The target was a DUF4362 domain-containing protein from Bacillales, and the binder a helical miniprotein of 79 residues.

Target sequence: MNWRNGIFVLFSLIFISGCQSADKIPEFISSPEDVVNKPNGIQNIERFEQFLSNMKEGKEDEVRIVHYTIEGDPILHVLEYDGEIIHSTYDTRRDKYGQGSVSQTTCSSIEEIQTGEDTEYNLEGSGNSEVNIILTVQE

Starting binder: DDIEELERLLEEAVSSDEKEAEKLFKEMKKYRKNLTNPNVLKKIYKENPEEYDEIYEKVKFLSHLLREILKKIKKIKKQ

Co-folded model of the target and the binder:
């Protein structure tokens, strides 16, 4: 694309993003139902365990996991089980120190992997993306 | 370790030409991605609980430097 078209494309990309909410990303508002994942621990892990139980029973469920970056920015990770498959949305747009994006993937199950004293919960068959690890629970 | 790798990449990026800096920045995003994931950071907290605040501030500082390098790269591309 030549330089004139590059400028036009940049302006058009801004409008395309604007058509999806005009450069404005909805502010993060915490919910008591959130699973909160910080370097020093996990809050409300019981809600994640409930999601796992519902999924294994074939029941629809949705859980939001809020991963806080080391700088304190929230990453919103929504897992939705529709009764057959899991839809994972990984939203990094509020990460001030990166090029935030929204990634969506699907998988059929969640893997539990023991790594030393820790249990890792991973999306099965996910690519090599940051959404592959859901939670690491330390014993 | 991830912090040492990030420091190494930042030092290389400062002294590199634009093309090499872009390549290093992509590698730095890999390590920064791991450091933005609290699942990875739990090991740091577990291994060094008394020094967690120092590690936290050091990684926060390095992340800030990464942002400044990214601005430099984007400025060069606009020329």
């Amino acid at each position: 694309m030549n330089w004139r078209n590059g400028i036009f494309v940049l302006f058009s990309l801004i409008f395309i993003s604007g058509c999806q909410s005009a450069d404005k990303i909805p502010e993060f508002i915490s919910s008591p139902e959130d699973v909160v994942n910080k370097p020093n621990g996990i809050q409300n892990i019981e809600r994640f365990e409930q999601f796992l139980s519902n999924m294994k029973e074939g029941k629809e469920d949705e859980v939001r996991i809020v991963h806080y970056t080391i700088e304190g920015d929230p990453i919103l990770h929504v897992l939705e089980y529709d009764g057959e498959i899991i839809h994972s949305t990984y939203d990094t747009r509020r990460d001030k120190y990166g090029q935030g994006s929204v990634s969506q993937t699907t998988c059929s199950s969640i893997e539990e992997i023991q790594t030393g004293e820790d249990t890792e919960y991973n999306l099965e068959g996910s690519g090599n993306s940051e959404v592959n690890i859901i939670l690491t629970v330390q014993e | 370790d991830d912090i040492e790798e990030l420091e190494r990449l930042l030092e290389e990026a400062v002294s590199s030409d634009e093309k090499e800096a872009e390549k290093l920045f992509k590698e730095m995003k890999k390590y920064r991605k791991n450091l933005t994931n609290p699942n990875v950071l739990k090991k740091i907290y577990k291994e060094n609980p008394e020094e967690y605040d120092e590690i936290y501030e050091k990684v926060k500082f390095l992340s800030h430097l990464l942002r400044e390098i990214l601005k430099k790269i984007k400025k060069i591309k606009k020329q």

The site on the target combined strands, including Asn37 and Ile133 to Thr136, with loops bearing Pro39, Ile70, Tyr97 and the acidic Glu71, Asp95, Glu117 and Asp118. All structures, and all gains, losses and neutral effects, were computed rather than measured. Each mutant was made from, and compared with, the best design so far, called the working design.

## Mutant 1: R32K

R32K weakened the modelled interaction. Binder Arg32 had formed salt bridges with target Glu71 and Asp95 and hydrogen-bonded to the Tyr97 backbone. The mutant could not be placed reliably, but lysine's single amine probably cannot span these partners as a guanidinium group does.

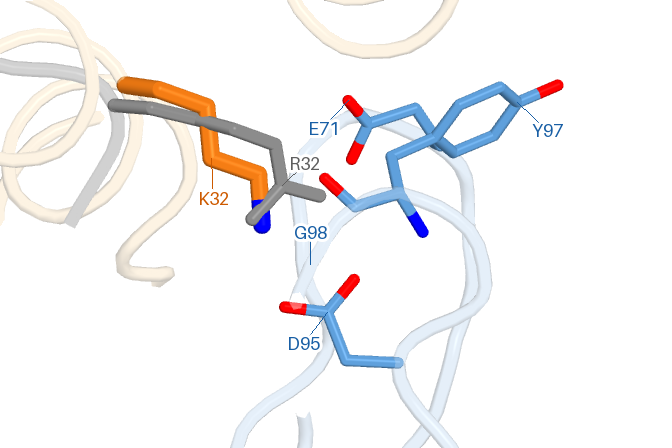
R32K overlaid on the earlier pose near target Glu71, Asp95 and Tyr97, with the old side chain gray, the new orange and target residues blue. Each close-up shows one of several predicted models, with close polar atoms joined by dashes; the description keeps to bonds found in a majority of the models.

## Mutant 2: Y56F

Y56F came out behind in the prediction. Binder Tyr56 had rested against target Ile70. Phenylalanine keeps the ring, suggesting a role for the hydroxyl, although the mutant's position was too uncertain to show one.

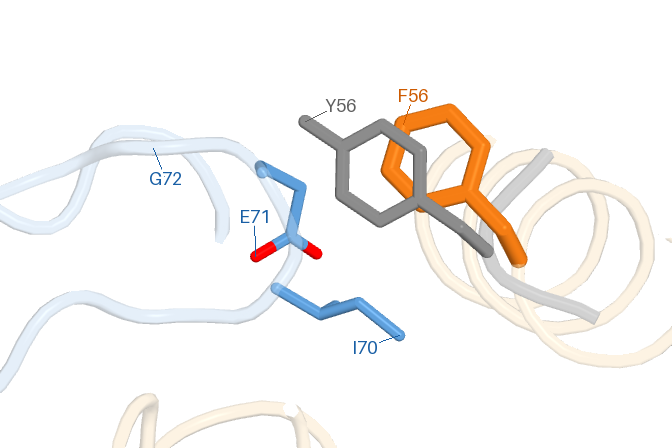
Y56F overlaid on the earlier pose beside target Ile70, Glu71 and Gly72.

## Mutant 3: K42E

K42E was predicted to bind far worse, and gave no dependable complex. Binder Lys42 had hydrogen-bonded to target Asn37 and the Lys38 backbone. A carboxylate cannot donate such bonds and may have been repelled by nearby carbonyl oxygens.

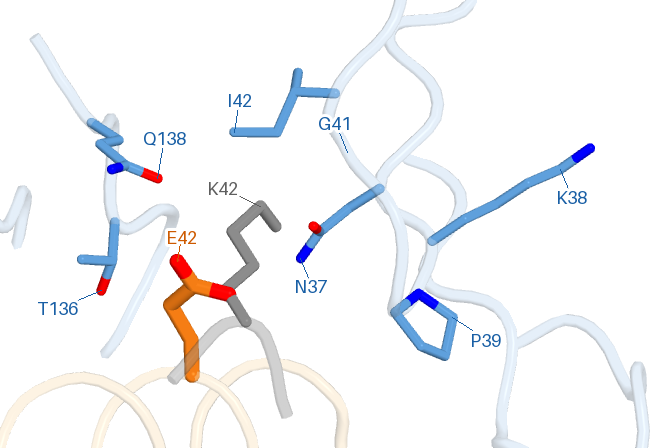
K42E among target Asn37, Lys38 and Gln138.

## Mutant 4: P38E and K74G

With P38E and K74G, the modelled interface deteriorated sharply and became ill-defined. Binder Pro38 had nestled among target Asn37, Lys38, Pro39, His67 and Tyr68, whereas binder Lys74 had no lasting contact. Burying a charge was the likelier problem, though glycine may also have loosened helix 4.

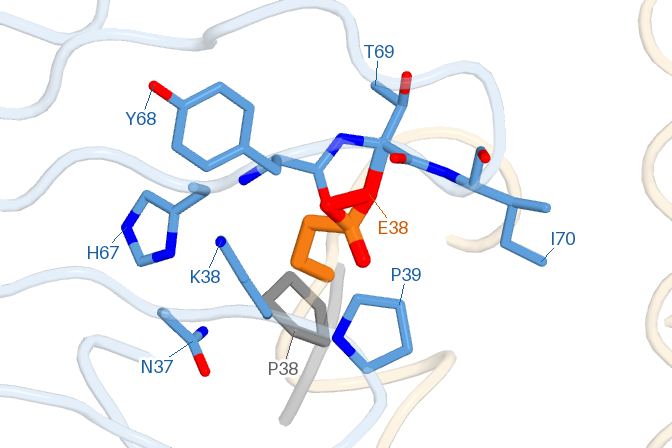
P38E beside target Pro39, His67 and Tyr68.

## Mutant 5: L41K

L41K fell far behind in the prediction, with no reliable placement. Binder Leu41 had lain against target Pro39 and Ile70, a nonpolar patch that presumably offered little compensation for stripping water from a charged amine.

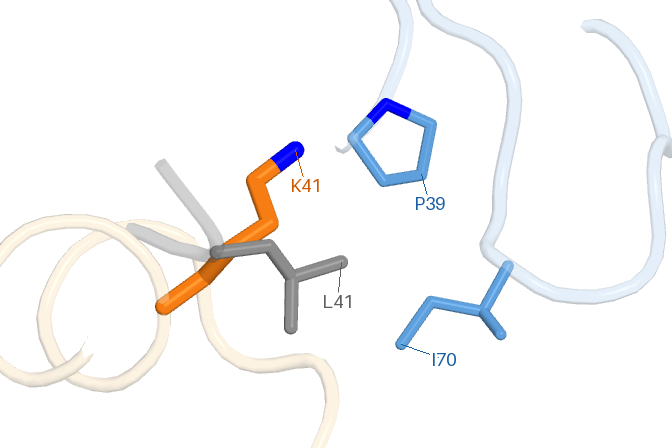
L41K facing target Pro39 and Ile70.

## Mutant 6: L35F and L41S

Together, L35F and L41S weakened the modelled interaction, leaving its geometry uncertain. Binder Leu35 had only grazed target Ile70, while Leu41 had covered both Ile70 and Pro39. Serine was probably too small and polar for this patch, but the two mutations were not separated.

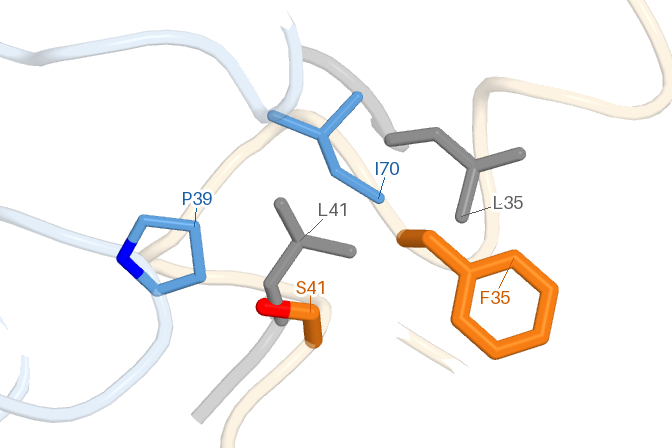
L35F and L41S near target Pro39 and Ile70.

## Mutant 7: N39F and K74I

The mutant carrying N39F and K74I was predicted to bind much worse and could not be positioned confidently. Binder Asn39 had hydrogen-bonded to target Asn37 and the backbone of Ile134 and Thr136. A phenyl ring cannot do this, a likelier explanation than the change at the unengaged binder Lys74.

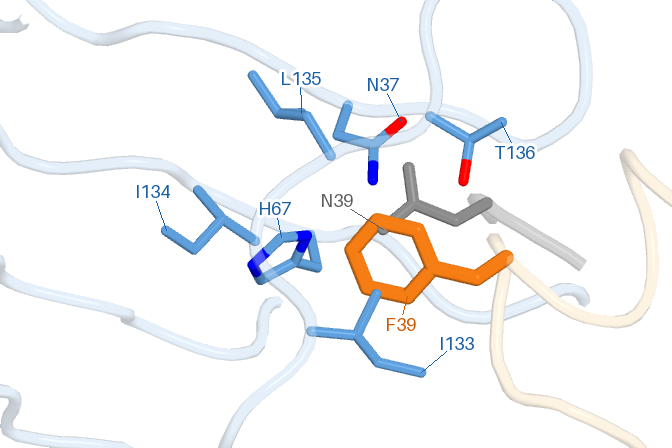
N39F against target Asn37 and Ile133 to Thr136.

## Mutant 8: K42M

K42M made the modelled interface deteriorate. Methionine roughly matches the length of binder Lys42 but lacks the amine that bonded to target Asn37 and Lys38. No trustworthy arrangement emerged; a long nonpolar chain perhaps suited these polar groups poorly.

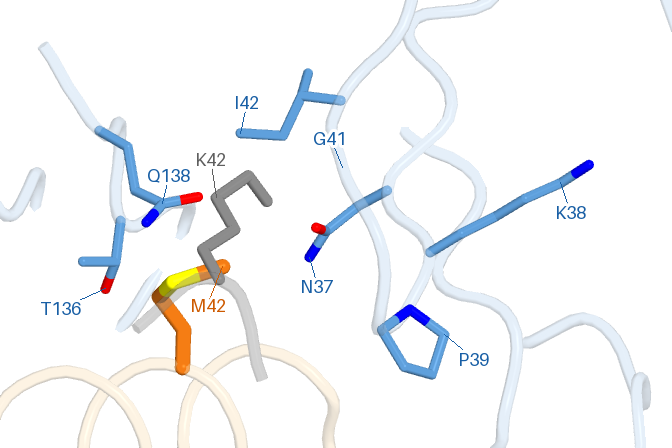
K42M near target Asn37, Lys38 and Gln138.

## Mutant 9: K29F

K29F strengthened the modelled interaction and entered the working design. Binder Lys29 had merely brushed target Gln99, whereas phenylalanine lay against Gly98 and Gln99, plausibly because glycine leaves the backbone accessible to a flat ring. The binder also shifted: its Lys60 reached target Ile70, while its Tyr45, Tyr52 and Ser63 lost contact with target Asn40, Pro39 and Tyr97, respectively.

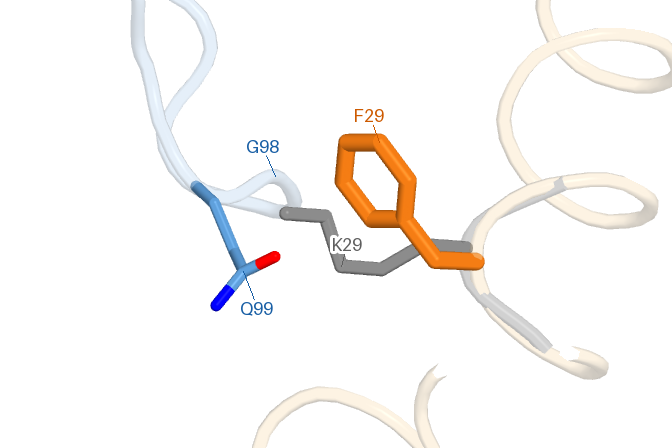
K29F beside target Gly98 and Gln99, with the old binder overlaid on the new pose.

## Mutant 10: R32K and K77L

R32K with K77L came out far behind in the prediction and yielded no credible complex. Binder Arg32 had still bridged target Glu71 and Asp95, while binder Lys77 had no regular partner. The result agreed with R32K alone, although the larger loss might reflect K77L or the changed background.

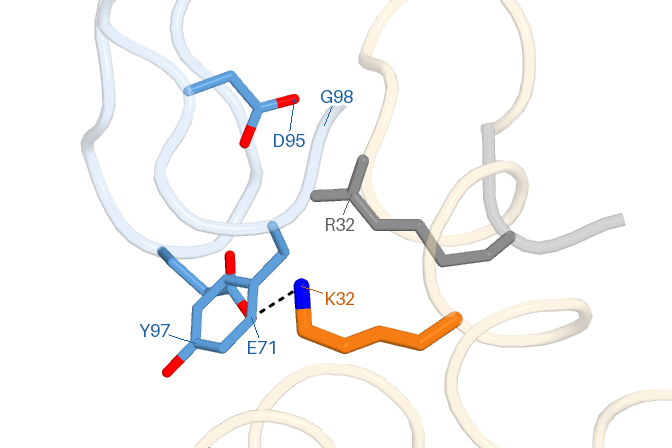
R32K near target Glu71, Asp95 and Tyr97.

## Mutant 11: Y56F

In the new background, Y56F was again predicted to bind worse. Binder Tyr56 now hydrogen-bonded to the backbone of target Ile70. Phenylalanine kept the packing in a shifted complex but lost this bond, supporting a role for the hydroxyl.

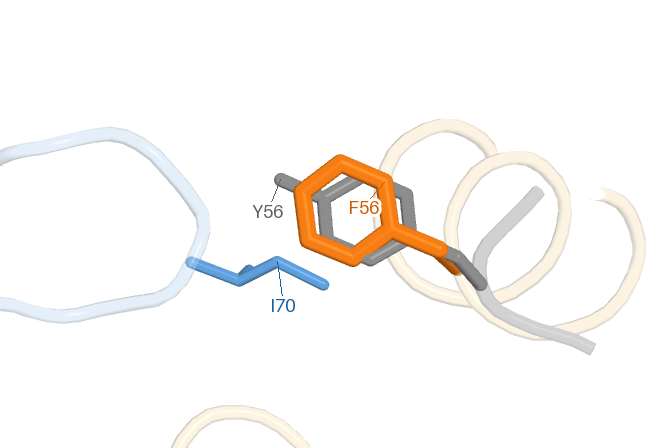
Y56F against target Ile70.

## Mutant 12: F25L and L41E

The modelled interface deteriorated with F25L and L41E. Binder position 25 made no persistent contact before or after. Glu41 still touched target Pro39 and Ile70, probably at the cost of setting a charge against nonpolar groups. Elsewhere, binder Lys42 and Val59 parted from target Gly41 and Ile70, while binder Lys33 and Ser63 met target Tyr90 and Tyr97.

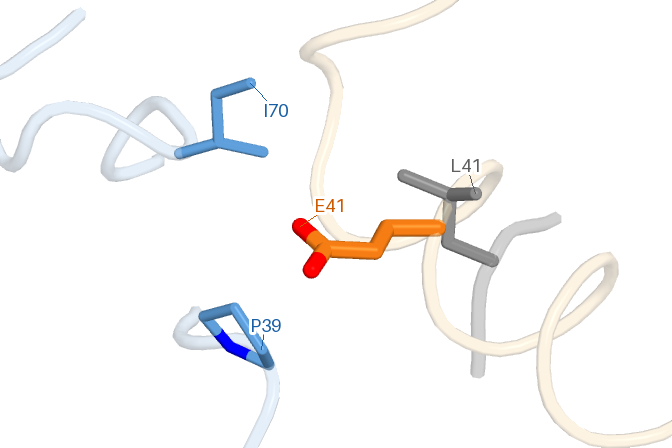
L41E facing target Pro39 and Ile70.

## Mutant 13: P38V and S63V

P38V and S63V greatly weakened the modelled interaction, leaving the placement unresolved. Valine may have fitted poorly where the compact binder Pro38 met target His67 and Tyr68, and it could not replace the hydrogen bond from binder Ser63 to target Glu71. Either loss could have dominated.

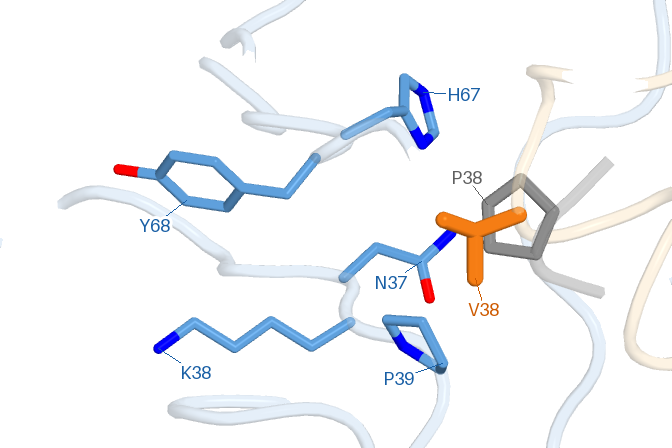
P38V among target Pro39, His67 and Tyr68.

## Mutant 14: K42S and V59I

K42S with V59I drew about level in the prediction and was not retained. In a shifted complex, binder Ser42 kept only its backbone hydrogen bond to target Gln138, and binder Ile59 touched target Ile70 as valine had. The contacts did not explain why losing lysine cost so little; isoleucine may have compensated.

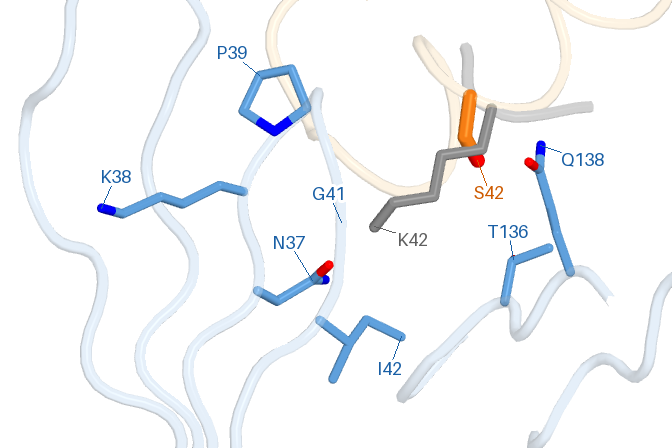
K42S near target Asn37, Lys38 and Gln138.

## Mutant 15: N39K and K42E

Combining N39K and K42E gave far worse predicted binding and no settled geometry. Both original binder residues had hydrogen-bonded to target Asn37 and nearby backbone, a network the pair probably disrupted. K42E had been very damaging alone, so the share due to N39K remained unknown.

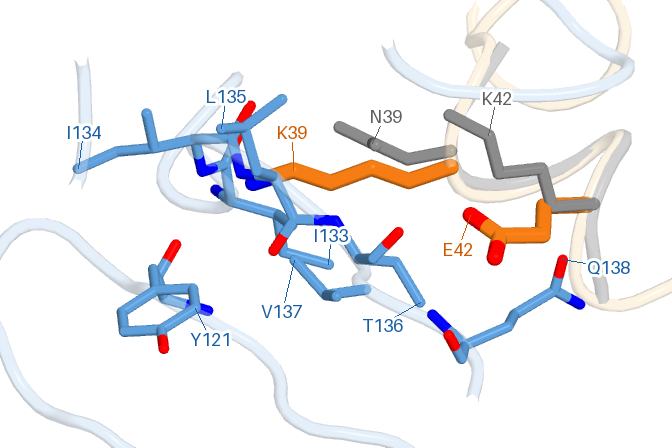
N39K and K42E overlaid on the earlier pose beside target Ile133 to Gln138.

## Mutant 16: T36A and K42R

With T36A and K42R the modelled interface improved, and both were carried forward. Binder Arg42 preserved the bonds to target Asn37 and Lys38, and its side chain added others to Gln138 and the Thr136 backbone. Binder Ala36 kept the main-chain hydrogen bond to target Ile70 without threonine's packing, and binder Asn39 left target Ile133 as the complex shifted. Arginine's extra donors plausibly explained the gain, though neither mutation was tested alone.

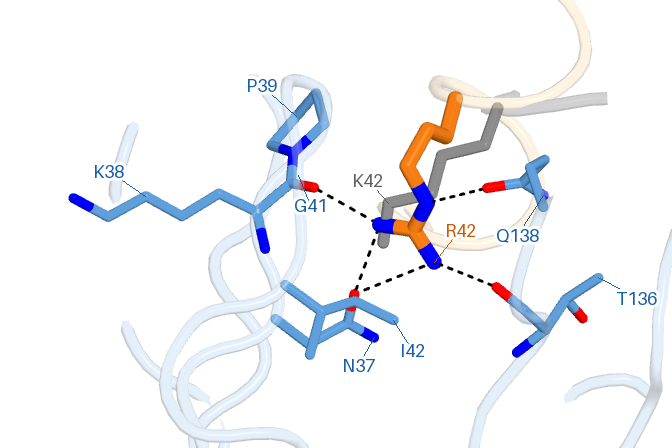
K42R among target Asn37, Lys38, Thr136 and Gln138.

## Mutant 17: I69L

I69L came out far ahead in the prediction and joined the working design. Neither residue at binder position 69 consistently touched the target, so direct contacts did not explain the gain. The binder shifted, perhaps because leucine, which favors helices more than isoleucine, altered its internal packing.

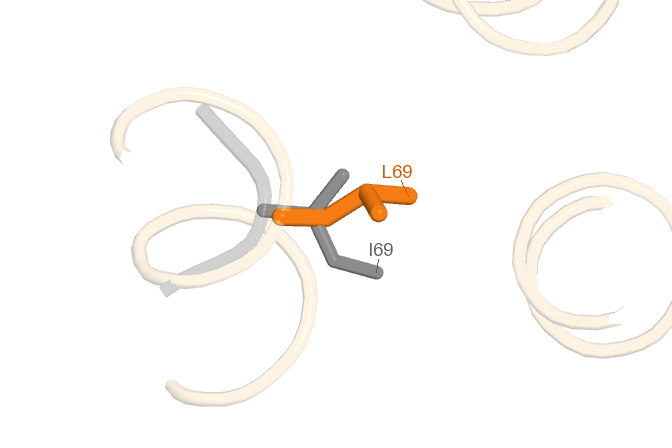
I69L with the old binder overlaid on the new pose and no target residue near enough to draw.

## Mutant 18: V59I and R67H

V59I and R67H made the modelled interaction stronger, and both were kept. Binder Ile59 stayed against target Ile70, which binder Ala36 now also packed against. Binder His67 retained arginine's contact with target Tyr97 but lost its bond to the Lys96 backbone. Fuller coverage of Ile70, or contact between the two rings, may have outweighed that loss.

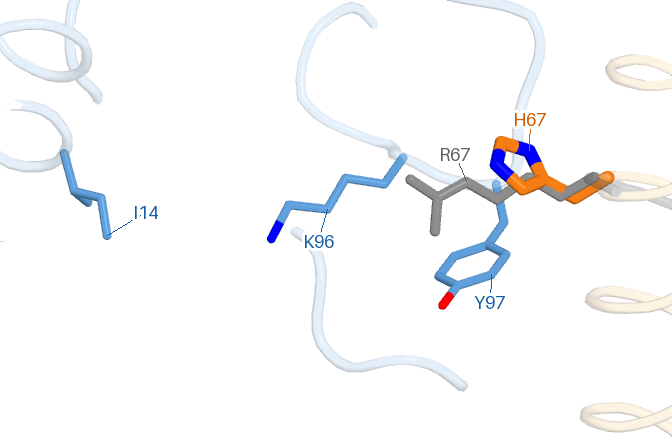
R67H beside target Lys96 and Tyr97.

## Mutant 19: L70S

L70S left predicted binding essentially unchanged and was not adopted. Binder Leu70 had only skimmed target Gln99, and serine made no sustained contact, so there was apparently little to lose.

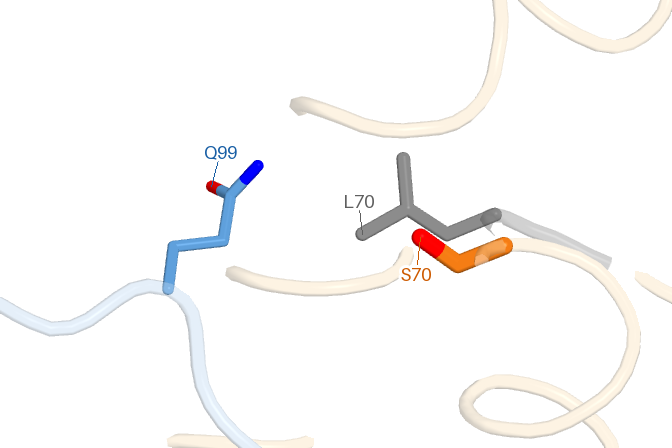
L70S near target Gln99.

## The resulting design

The best design was mutant 18, carrying K29F, T36A, K42R, V59I, R67H and I69L. It was predicted to bind far better than the starting binder, through a confidently modelled interface.

Final binder: DDIEELERLLEEAVSSDEKEAEKLFKEMFKYRKNLANPNVLRKIYKENPEEYDEIYEKIKFLSHLLHELLKKIKKIKKQ

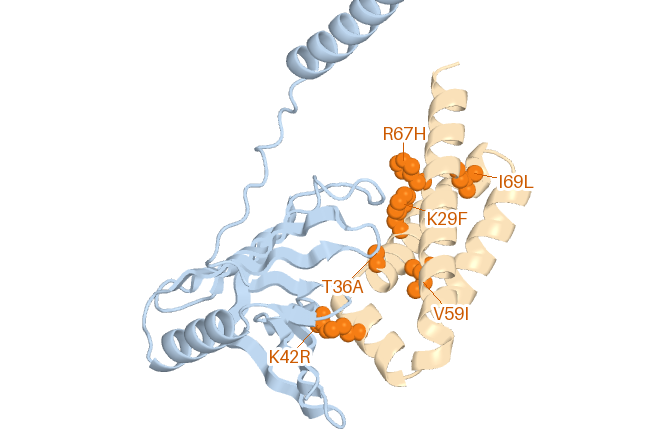
The final complex, with the target pale blue, the binder pale orange and side chains differing from the start as orange spheres.

Along the target's strands, the predictions favored a compact proline at binder position 38 and hydrogen-bonding side chains at 39 and 42, with asparagine and arginine in the best design. Around target Ile70, they favored nonpolar cover from binder Leu41 and Ile59, together with Tyr56 and its hydroxyl. The target's acidic groups were met by binder Arg32, Ser63 and the untested Lys46, and its loop from Tyr97 to Gln99 by the rings of binder Phe29, His64 and His67. Leucine was preferred at binder position 69, outside the interface.

Ala36, Arg42, Ile59 and His67 entered the binder only in pairs, so their individual value remained uncertain. The predictions argued against lysine at binder position 32, phenylalanine at 56, charge at 41 and glutamate or methionine at 42, and, from double mutants alone, against replacing Pro38 or Asn39.